# Fitting an antibody to the aromatic and charged surface of EAF3

This site on chromatin modification-related protein EAF3, from Eurotiomycetidae, sets tryptophans and histidines among basic and acidic side chains. A binder has to cover the rings while compensating any polar groups it shields from water. Nothing here has been assayed: structures and effects on binding are all model predictions.

Target sequence: MPPQKQMYQKDEVVLCFHHDILYDAKILDSRLESPEDKNSLYEYRVHYKGWKHTWDDWVSQDRLRKYTEENKELASTLRRQAEAAMRSRTKSGKKKQLI

Starting antibody Fv: VH: EVQLVQSGPELKKPGASVKVSCKASGYDITKNNLNWVRQAPGQGLEWMGWINTYTGKPTYADDFKGRFVFSLDTSVSTAYLQISSLKAEDTAVYYCERVSFDENWGQGTLVTVSS VL: DIQVTQSPSSLSASVGDRVTITCITSTDVGFMFNWYQQKPGKVPKLLISGASNLQPGVPSRFSGSGSGTDFTLTISSLQPEDVATYYCLQEEEDSDTFGQGTKVEIK

Modelled complex:
Amino acid sequence: MPPQKQMYQKDEVVLCFHHDILYDAKILDSRLESPEDKNSLYEYRVHYKGWKHTWDDWVSQDRLRKYTEENKELASTLRRQAEAAMRSRTKSGKKKQLI
Amino acid sequence: EVQLVQSGPELKKPGASVKVSCKASGYDITKNNLNWVRQAPGQGLEWMGWINTYTGKPTYADDFKGRFVFSLDTSVSTAYLQISSLKAEDTAVYYCERVSFDENWGQGTLVTVSS
Amino acid sequence: DIQVTQSPSSLSASVGDRVTITCITSTDVGFMFNWYQQKPGKVPKLLISGASNLQPGVPSRFSGSGSGTDFTLTISSLQPEDVATYYCLQEEEDSDTFGQGTKVEIK
């Protein structure tokens, strides 16, 4: 197994998944998920940009993405896909009722 | 299964104290912060404040500074609300709420304060 | 210090009607705004977070909109199971305030 490595640093701006949407966030702190396991991954305390600190959250590493242009574009795409899915479902239901 | 299980109903006299517990199961209580919310009979919801479950630091709404104390014991996965010098107007259902996109509420604890 | 004015305090509507509930805050709270549903005898349930984010399992007939000081919860087609009291919450900077609630009933 590869050596455990902290991928994100305090104060780093990141993207964080909640459900299928990526949100802008900031790393507040890190800790080992399993402190007694020397191969443990890190988990991270995040602050969601624009949200109250009551919403701060400990998240596993797999919920995080680096703040790159690629990942920012992914975040935009995911938002558009969620909105399009809702519109499609509503329109389809109305058409079937009329016929 | 993620749950917040609160202690049972309390009947108290004015001037007494009460301690409501809120036990988290199915997740690490430190992962998400907790709100405390009350609802007097037949009335709306009232935000009381929150506790940072990572640091243990409480924050109180202005009307709840003084007689209300939030605390945390992570060794038993339990948050507490203590109310001292109980008054009749403290009669309410008290809720703990996990602050998360996957939010949860405790079932509520009725505290009744009567002479 | 932030005041929240929720209106109406109660309403009665028919199944299938569009229902609109409004909250107005005394200061700009950005998107720091949530909507909750409380059915009779039940604990509250978060419907919408961040002004417009529909929570998992909440029917798509519910939507939230607004910015700054004016916020709206809309039920596009009222159903019998939507009978409840609805509350808004502003959560700007540890000064959180619930609206007074809107009791929704079926005619």

Numbering is sequential along each chain. Antibody residues are marked heavy or light, and unmarked residues belong to the target. Each candidate is built from, and compared with, the parent sequence, meaning the best design so far.

## Candidate 1

We begin with heavy lysine 31 to tyrosine and heavy valine 99 to phenylalanine. The lysine pairs with Glu43, lies against Trp58 and makes backbone hydrogen bonds to Arg45 and Trp58, while the valine rests on Thr54 and Trp55. The predicted effect on binding is strongly unfavorable.

No reliable pose emerges. Losing a salt bridge and crowding the valine's space are both plausible causes.

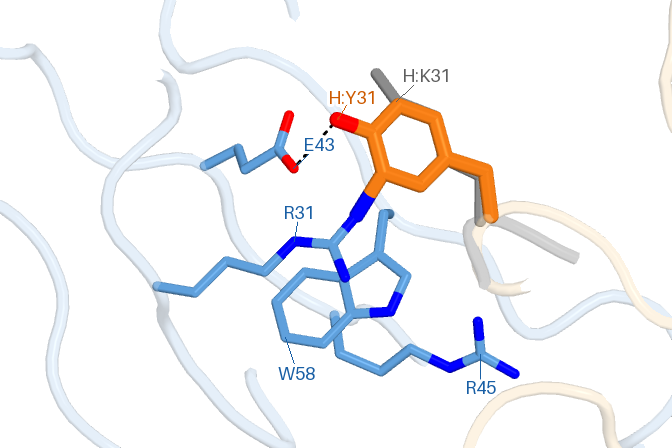
Heavy lysine 31 to tyrosine near Glu43, Arg45 and Trp58, with the old side chain gray, the new one orange and target residues blue. Only one of the repeated predictions is pictured each time, with dashes for its possible hydrogen bonds; some don't hold up in repeat predictions, and the text doesn't count them.

## Candidate 2

The replacements are light glycine 50 to arginine and light aspartate 96 to arginine. The glycine only grazes Trp51, and the aspartate pairs with Lys52. This variant is predicted to be the weaker binder.

Light Arg50 reaches Tyr23 and Trp51, and light Arg96 hydrogen-bonds to Thr54. However, the pose shifts, and heavy Phe101 leaves Tyr48, Trp51 and Trp55 for His19. Reversing the charge beside Lys52 may outweigh the new contacts.

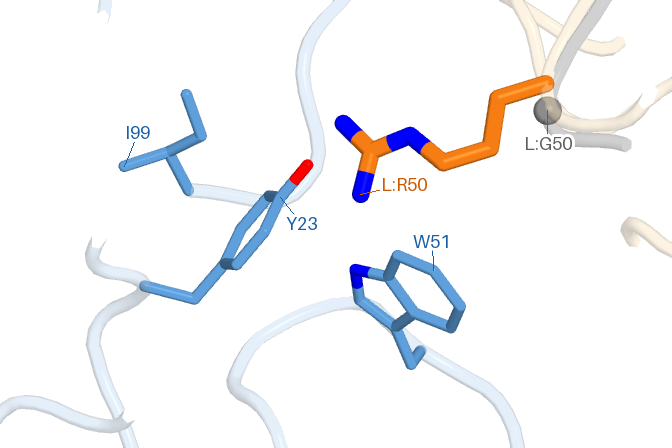
Light glycine 50 to arginine near Tyr23 and Trp51, with the old binder laid onto the new pose.

## Candidate 3

Heavy asparagine 32 to serine comes with heavy asparagine 52 to aspartate. The first asparagine hydrogen-bonds to Asp57, and the second just brushes Arg45. The model flags a possible affinity gain, and this becomes the parent sequence.

Heavy Ser32 has no stable contact, but heavy Asp52 forms a salt bridge with Arg45. Heavy Asn33 gains the Asp56 backbone, while heavy Thr30 and Lys31 lose their backbone bonds to Arg45. The new charge pair, made with almost no change in size, is the likelier benefit.

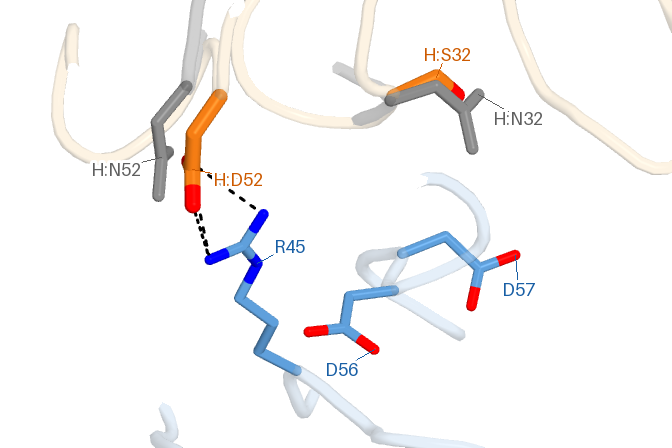
Heavy asparagine 32 to serine and heavy asparagine 52 to aspartate, with Arg45, Asp56 and Asp57.

## Candidate 4

Here we have heavy serine 32 to asparagine, heavy phenylalanine 101 to leucine and light glycine 50 to arginine. The serine and glycine contribute little contact, and the phenylalanine now sits against His18 and His19. The set is predicted to enhance affinity, so all three enter the parent sequence.

Heavy Asn32 recovers Asp57, and heavy Leu101 fits against His18, Trp51 and Trp55. Light Arg50 covers Trp51 and hydrogen-bonds to the backbone of target Gly50. Any of these could help, and the arginine's success here points suspicion in candidate 2 toward light Arg96.

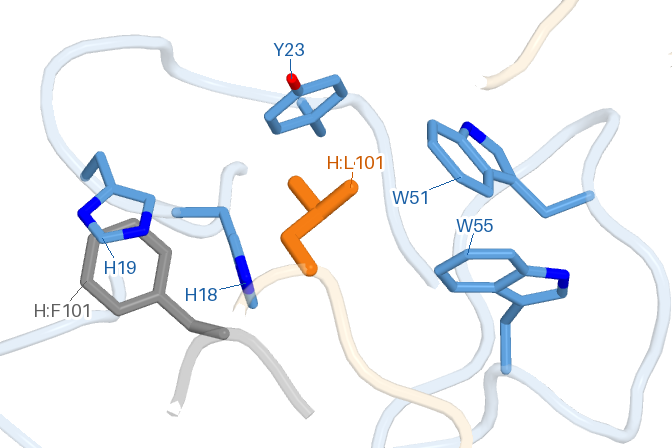
Heavy phenylalanine 101 to leucine among His18, His19, Trp51 and Trp55.

## Candidate 5

This candidate combines heavy asparagine 33 to tyrosine, light arginine 50 to methionine and light glutamate 91 to tyrosine. The asparagine hydrogen-bonds to Arg45 and the backbones of His53 and Thr54. The arginine holds target Gly50 and Trp51, and the glutamate touches Lys52 and hydrogen-bonds to Trp55. Per the model, recognition is probably severely impaired.

All three new residues pack against the target, but those hydrogen bonds disappear. The pose moves, breaking the salt bridges from heavy Lys31 to Glu43 and light Asp94 to Lys52. Added bulk seems a poor substitute for directed polar contacts.

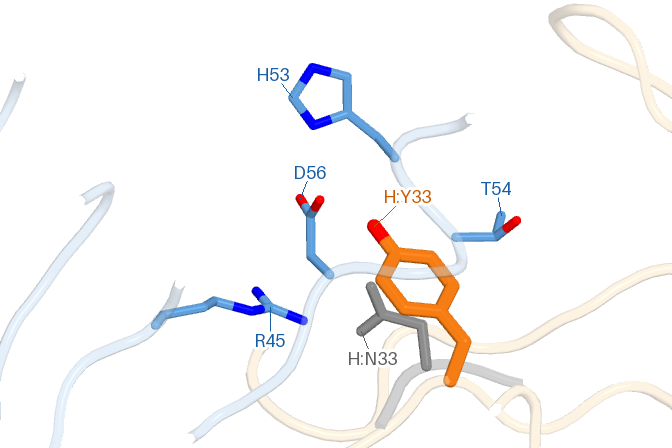
Heavy asparagine 33 to tyrosine beside Arg45, His53 and Thr54.

## Candidate 6

Heavy glutamate 103 to serine accompanies light arginine 50 to glycine. The glutamate has no lasting target contact, whereas the arginine engages target Gly50 and Trp51. With these replacements, the target is expected to find the antibody a looser partner.

Neither new residue holds the target. Uncovering Trp51 is the simplest explanation, although an indirect effect from heavy Ser103 remains possible.

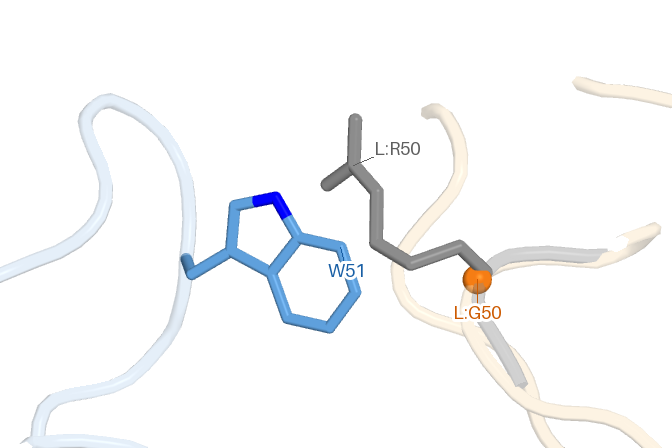
Light arginine 50 to glycine beside Trp51, with the old binder laid onto the new pose.

## Candidate 7

Next is heavy asparagine 33 to tyrosine with heavy tyrosine 54 to methionine. The asparagine links Arg45, His53 and Thr54, while the tyrosine hydrogen-bonds to Asp29 and lies against Arg45 and Trp58. The computed effect on binding is very unfavorable.

Heavy Tyr33 only packs against His53 and Thr54, and heavy Met54 keeps just Trp58. The salt bridges from heavy Asp52 and light Asp94 also break. Both replacements probably disturb the network around Arg45.

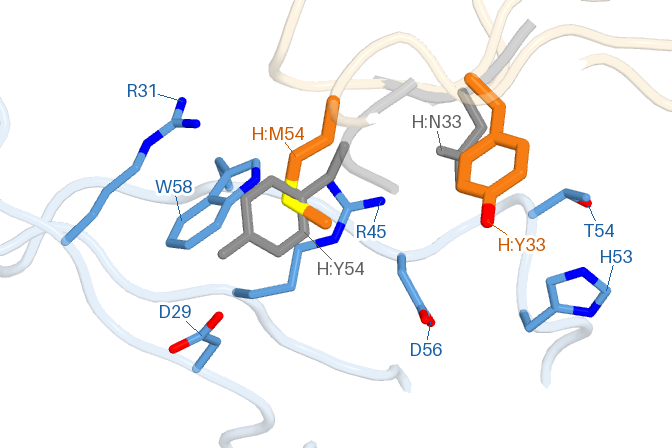
Heavy asparagine 33 to tyrosine and heavy tyrosine 54 to methionine, with Asp29, Arg45, Thr54 and Trp58.

## Candidate 8

Both replacements lie in CDR-L3: light glutamate 91 to aspartate and light aspartate 94 to tryptophan. The glutamate contacts Lys52 and Trp55, and the aspartate pairs with Lys52. The resulting variant is modelled as a weaker binder than its parent.

The shorter light Asp91 keeps the Trp55 hydrogen bond but loses Lys52, which light Trp94 scarcely reaches. That lysine appears better served by a carboxylate than by a ring.

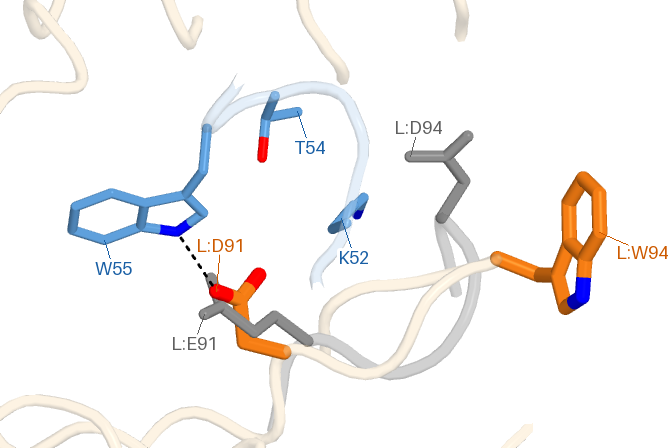
Light glutamate 91 to aspartate and light aspartate 94 to tryptophan near Lys52 and Trp55, with the old binder laid onto the new pose.

## Candidate 9

We now have heavy serine 100 to tryptophan, light serine 49 to phenylalanine and light glutamate 91 to isoleucine. The heavy serine skims His18 and Trp55, the light serine sits against Trp51 and Trp55, and the glutamate contacts Lys52 and Trp55. The prediction flags a possible large affinity loss.

The pose shifts, and light Phe49 lies on His18 and His19 instead. Heavy Trp100 and light Ile91 make only marginal contact, and light Asp94 loses Lys52. There may be too little room for these rings, and isoleucine cannot hydrogen-bond to Trp55.

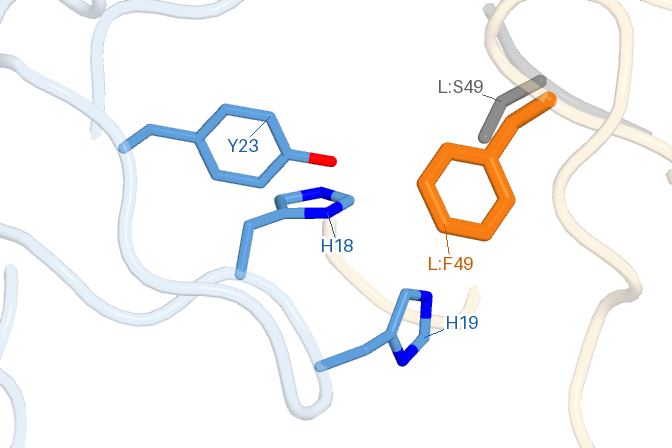
Light serine 49 to phenylalanine near His18, His19 and Tyr23, with the old binder laid onto the new pose.

## Candidate 10

Heavy tryptophan 50 to tyrosine joins heavy tyrosine 54 to aspartate. The tryptophan covers His53 and Thr54, and the tyrosine spans Asp29, Arg45 and Trp58. The pair is predicted to reduce affinity sharply.

Heavy Asp54 gains a salt bridge with Arg45 and a hydrogen bond to Trp58, but it sits close to the equally negative Asp29. Heavy Tyr50 loses His53, and light Asp94 releases Lys52. Repulsion and lost packing plausibly outweigh the gains.

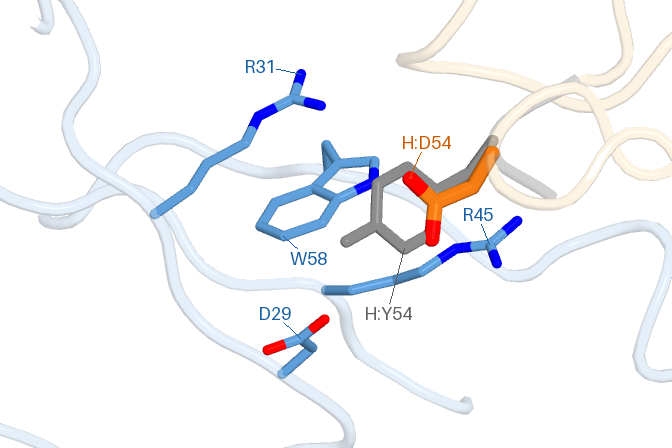
Heavy tyrosine 54 to aspartate among Asp29, Arg31, Arg45 and Trp58.

## Candidate 11

The replacements are heavy asparagine 33 to glutamate and heavy aspartate 102 to histidine. The asparagine bonds to Arg45 and the His53 and Thr54 backbones, and the aspartate hydrogen-bonds to His19. According to the model, recognition probably suffers badly.

The complex has no dependable pose, so any explanation is tentative. An amide both donates and accepts hydrogen bonds, whereas a carboxylate has nothing to donate to a backbone carbonyl.

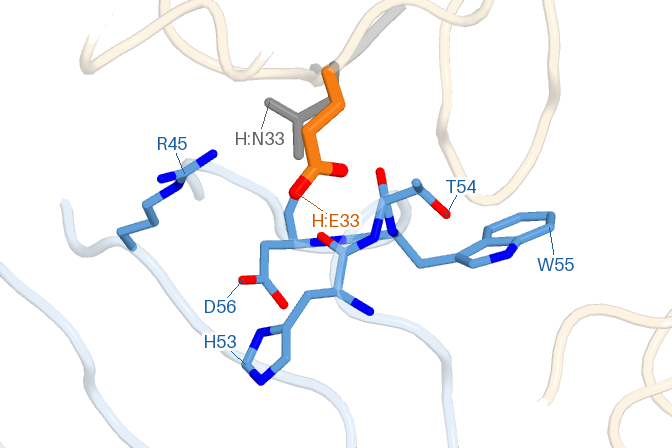
Heavy asparagine 33 to glutamate near Arg45, His53 and Thr54, with the variant laid onto the earlier design's pose.

## Candidate 12

Heavy tryptophan 50 to asparagine is paired with light arginine 50 to glutamate. The tryptophan lies over His53 and Thr54, and the arginine over target Gly50 and Trp51. The target is predicted to find this a much looser partner.

In a shifted pose, heavy Asn50 keeps only Thr54, light Glu50 hydrogen-bonds to Tyr23, and light Asp94 loses Lys52. Withdrawing cover from both His53 and Trp51 probably contributes.

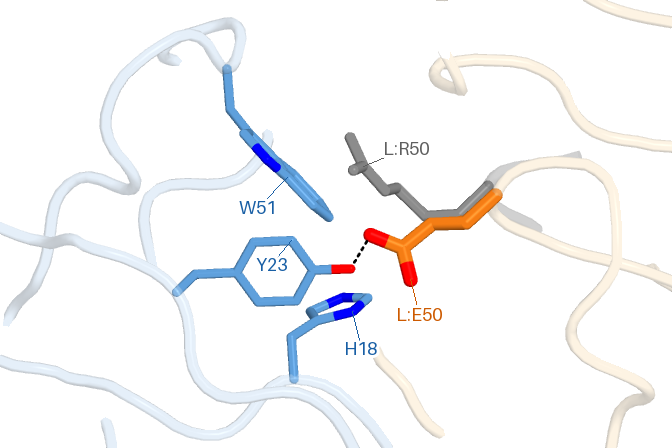
Light arginine 50 to glutamate near Tyr23 and Trp51, with the old binder laid onto the new pose.

## Candidate 13

Here heavy leucine 101 to lysine comes with light arginine 50 to histidine. The leucine touches His18, Trp51 and Trp55, and the arginine touches target Gly50 and Trp51. The predicted effect on binding is favorable, and both pass into the parent sequence.

Light His50 packs against both tryptophans. Heavy Lys101 runs along His18, His19 and Arg63, and its backbone hydrogen-bonds to His19. The histidine may take over the leucine's role at Trp55, and together the gains seem to offset placing a positive charge near Arg63.

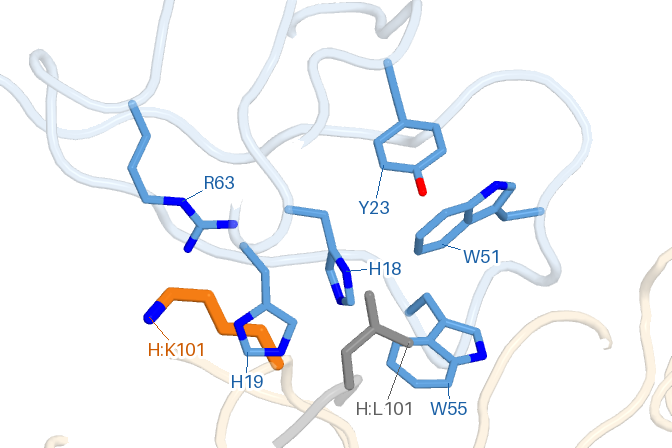
Heavy leucine 101 to lysine among His18, His19, Trp55 and Arg63.

## Candidate 14

This set is heavy aspartate 28 to alanine, heavy valine 99 to leucine and light aspartate 96 to tryptophan. The aspartates pair with Arg31 and Lys52 respectively, and the valine rests on Thr54 and Trp55. The variant is predicted to bind far more weakly.

Heavy Leu99 keeps the valine's partners, but both salt bridges go. The pose shifts and heavy Asn33 loses Thr54. Removing two charged anchors is a likely cause.

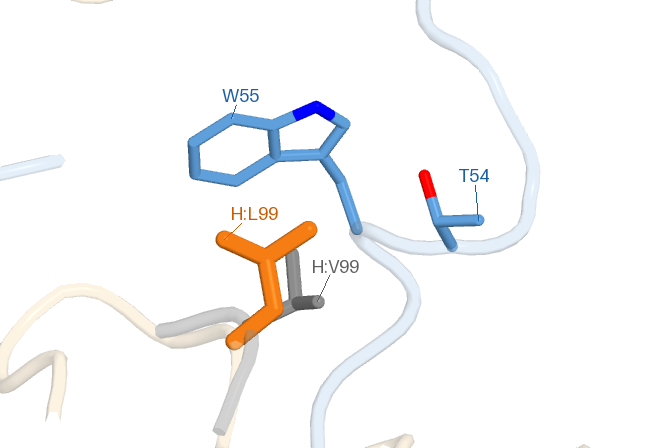
Heavy valine 99 to leucine against Thr54 and Trp55.

## Candidate 15

The replacements are heavy aspartate 52 to serine, heavy valine 99 to leucine and heavy serine 100 to proline. The aspartate pairs with Arg45, the valine contacts Thr54 and Trp55, and the serine grazes Trp55. The model warns of a possible steep drop in affinity.

Heavy Ser52 loses Arg45, and heavy Leu99 keeps only Trp55. Heavy Pro100 reaches Trp55 and Asp57, but heavy Lys101 leaves both histidines. Proline may reshape CDR-H3, compounding the lost salt bridge.

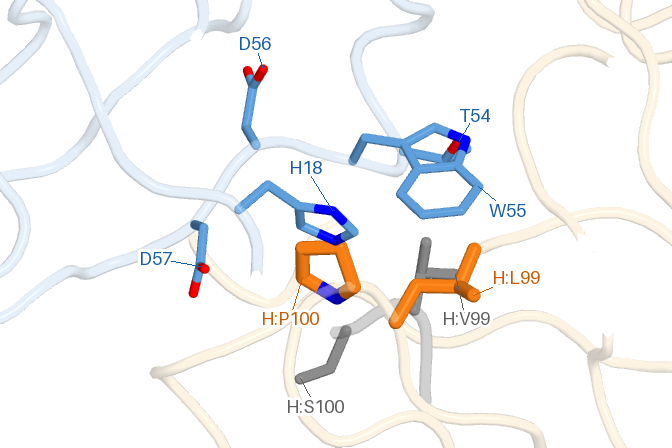
Heavy serine 100 to proline and heavy valine 99 to leucine, with His18, Thr54, Trp55 and Asp57.

## Candidate 16

Heavy asparagine 33 to serine accompanies heavy valine 99 to isoleucine. The asparagine bonds to Arg45, His53 and Thr54, and the valine sits on Thr54 and Trp55. Relative to the parent sequence, these are predicted to reduce affinity.

Heavy Ile99 keeps the same contacts, while heavy Ser33 only skims Arg45 and Thr54. Serine is probably too short to span the amide's partners.

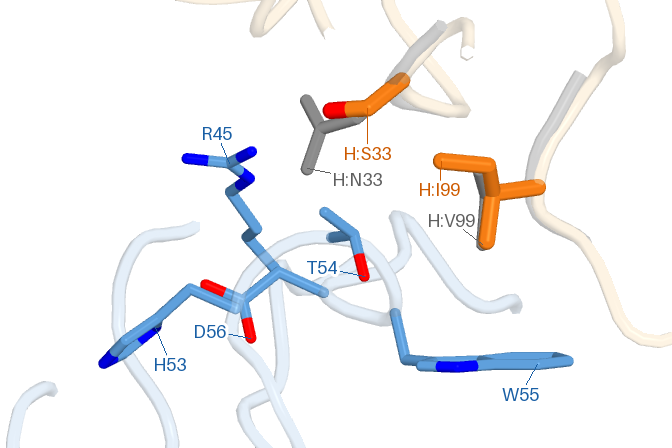
Heavy asparagine 33 to serine and heavy valine 99 to isoleucine, with Arg45, His53, Thr54 and Trp55.

## Candidate 17

Heavy asparagine 33 to aspartate is combined with light aspartate 96 to tyrosine. The asparagine ties Arg45 to the His53 and Thr54 backbones, and the light aspartate pairs with Lys52. Per the model, recognition is probably greatly impaired.

No credible pose is found. Aspartate keeps the shape of asparagine but lacks its hydrogen-bond donor, and tyrosine removes a charge partner from Lys52, so either could be responsible.

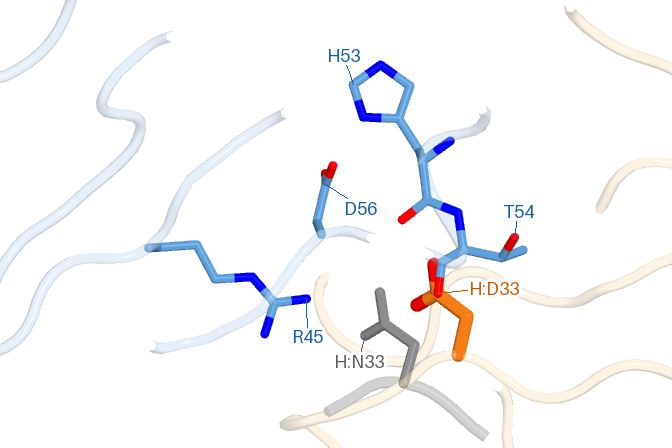
Heavy asparagine 33 to aspartate beside Arg45, His53, Thr54 and Asp56.

## What the target wants

The best design is candidate 13, which differs from the start by heavy Asp52, heavy Lys101 and light His50. It is predicted to bind far better than the start, with a confidently modelled interface.

Final sequence: VH: EVQLVQSGPELKKPGASVKVSCKASGYDITKNNLNWVRQAPGQGLEWMGWIDTYTGKPTYADDFKGRFVFSLDTSVSTAYLQISSLKAEDTAVYYCERVSKDENWGQGTLVTVSS VL: DIQVTQSPSSLSASVGDRVTITCITSTDVGFMFNWYQQKPGKVPKLLISHASNLQPGVPSRFSGSGSGTDFTLTISSLQPEDVATYYCLQEEEDSDTFGQGTKVEIK

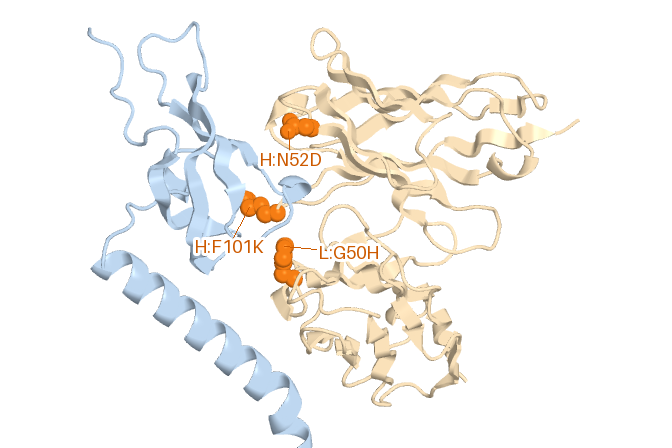
The final complex, with the target pale blue, the binder pale orange and side chains that differ from the start as orange spheres.

Replacements always come in groups here, so preferences at single positions are inferences. The predictions favor carboxylates facing the basic residues: heavy Asp28 at Arg31, heavy Asp52 at Arg45, and light Asp94 and Asp96 at Lys52. Heavy Lys31 supplies the opposite charge to Glu43.

They also favor well-placed hydrogen-bonding groups, above all the amide of heavy Asn33, since every candidate replacing it fares worse. Heavy Tyr54 offers a hydroxyl to Asp29 and a ring to Arg45 and Trp58, and light Glu91 bonds to Trp55.

For packing, the predictions favor a broad ring at heavy 50, compact residues at heavy 99 and light 49, and histidine or arginine at light 50 over Trp51. Heavy 101 accommodates leucine or lysine against His18. They argue against trading salt bridges or hydrogen bonds for bulk, crowding Trp55, and placing an acid at heavy 33 or next to Asp29.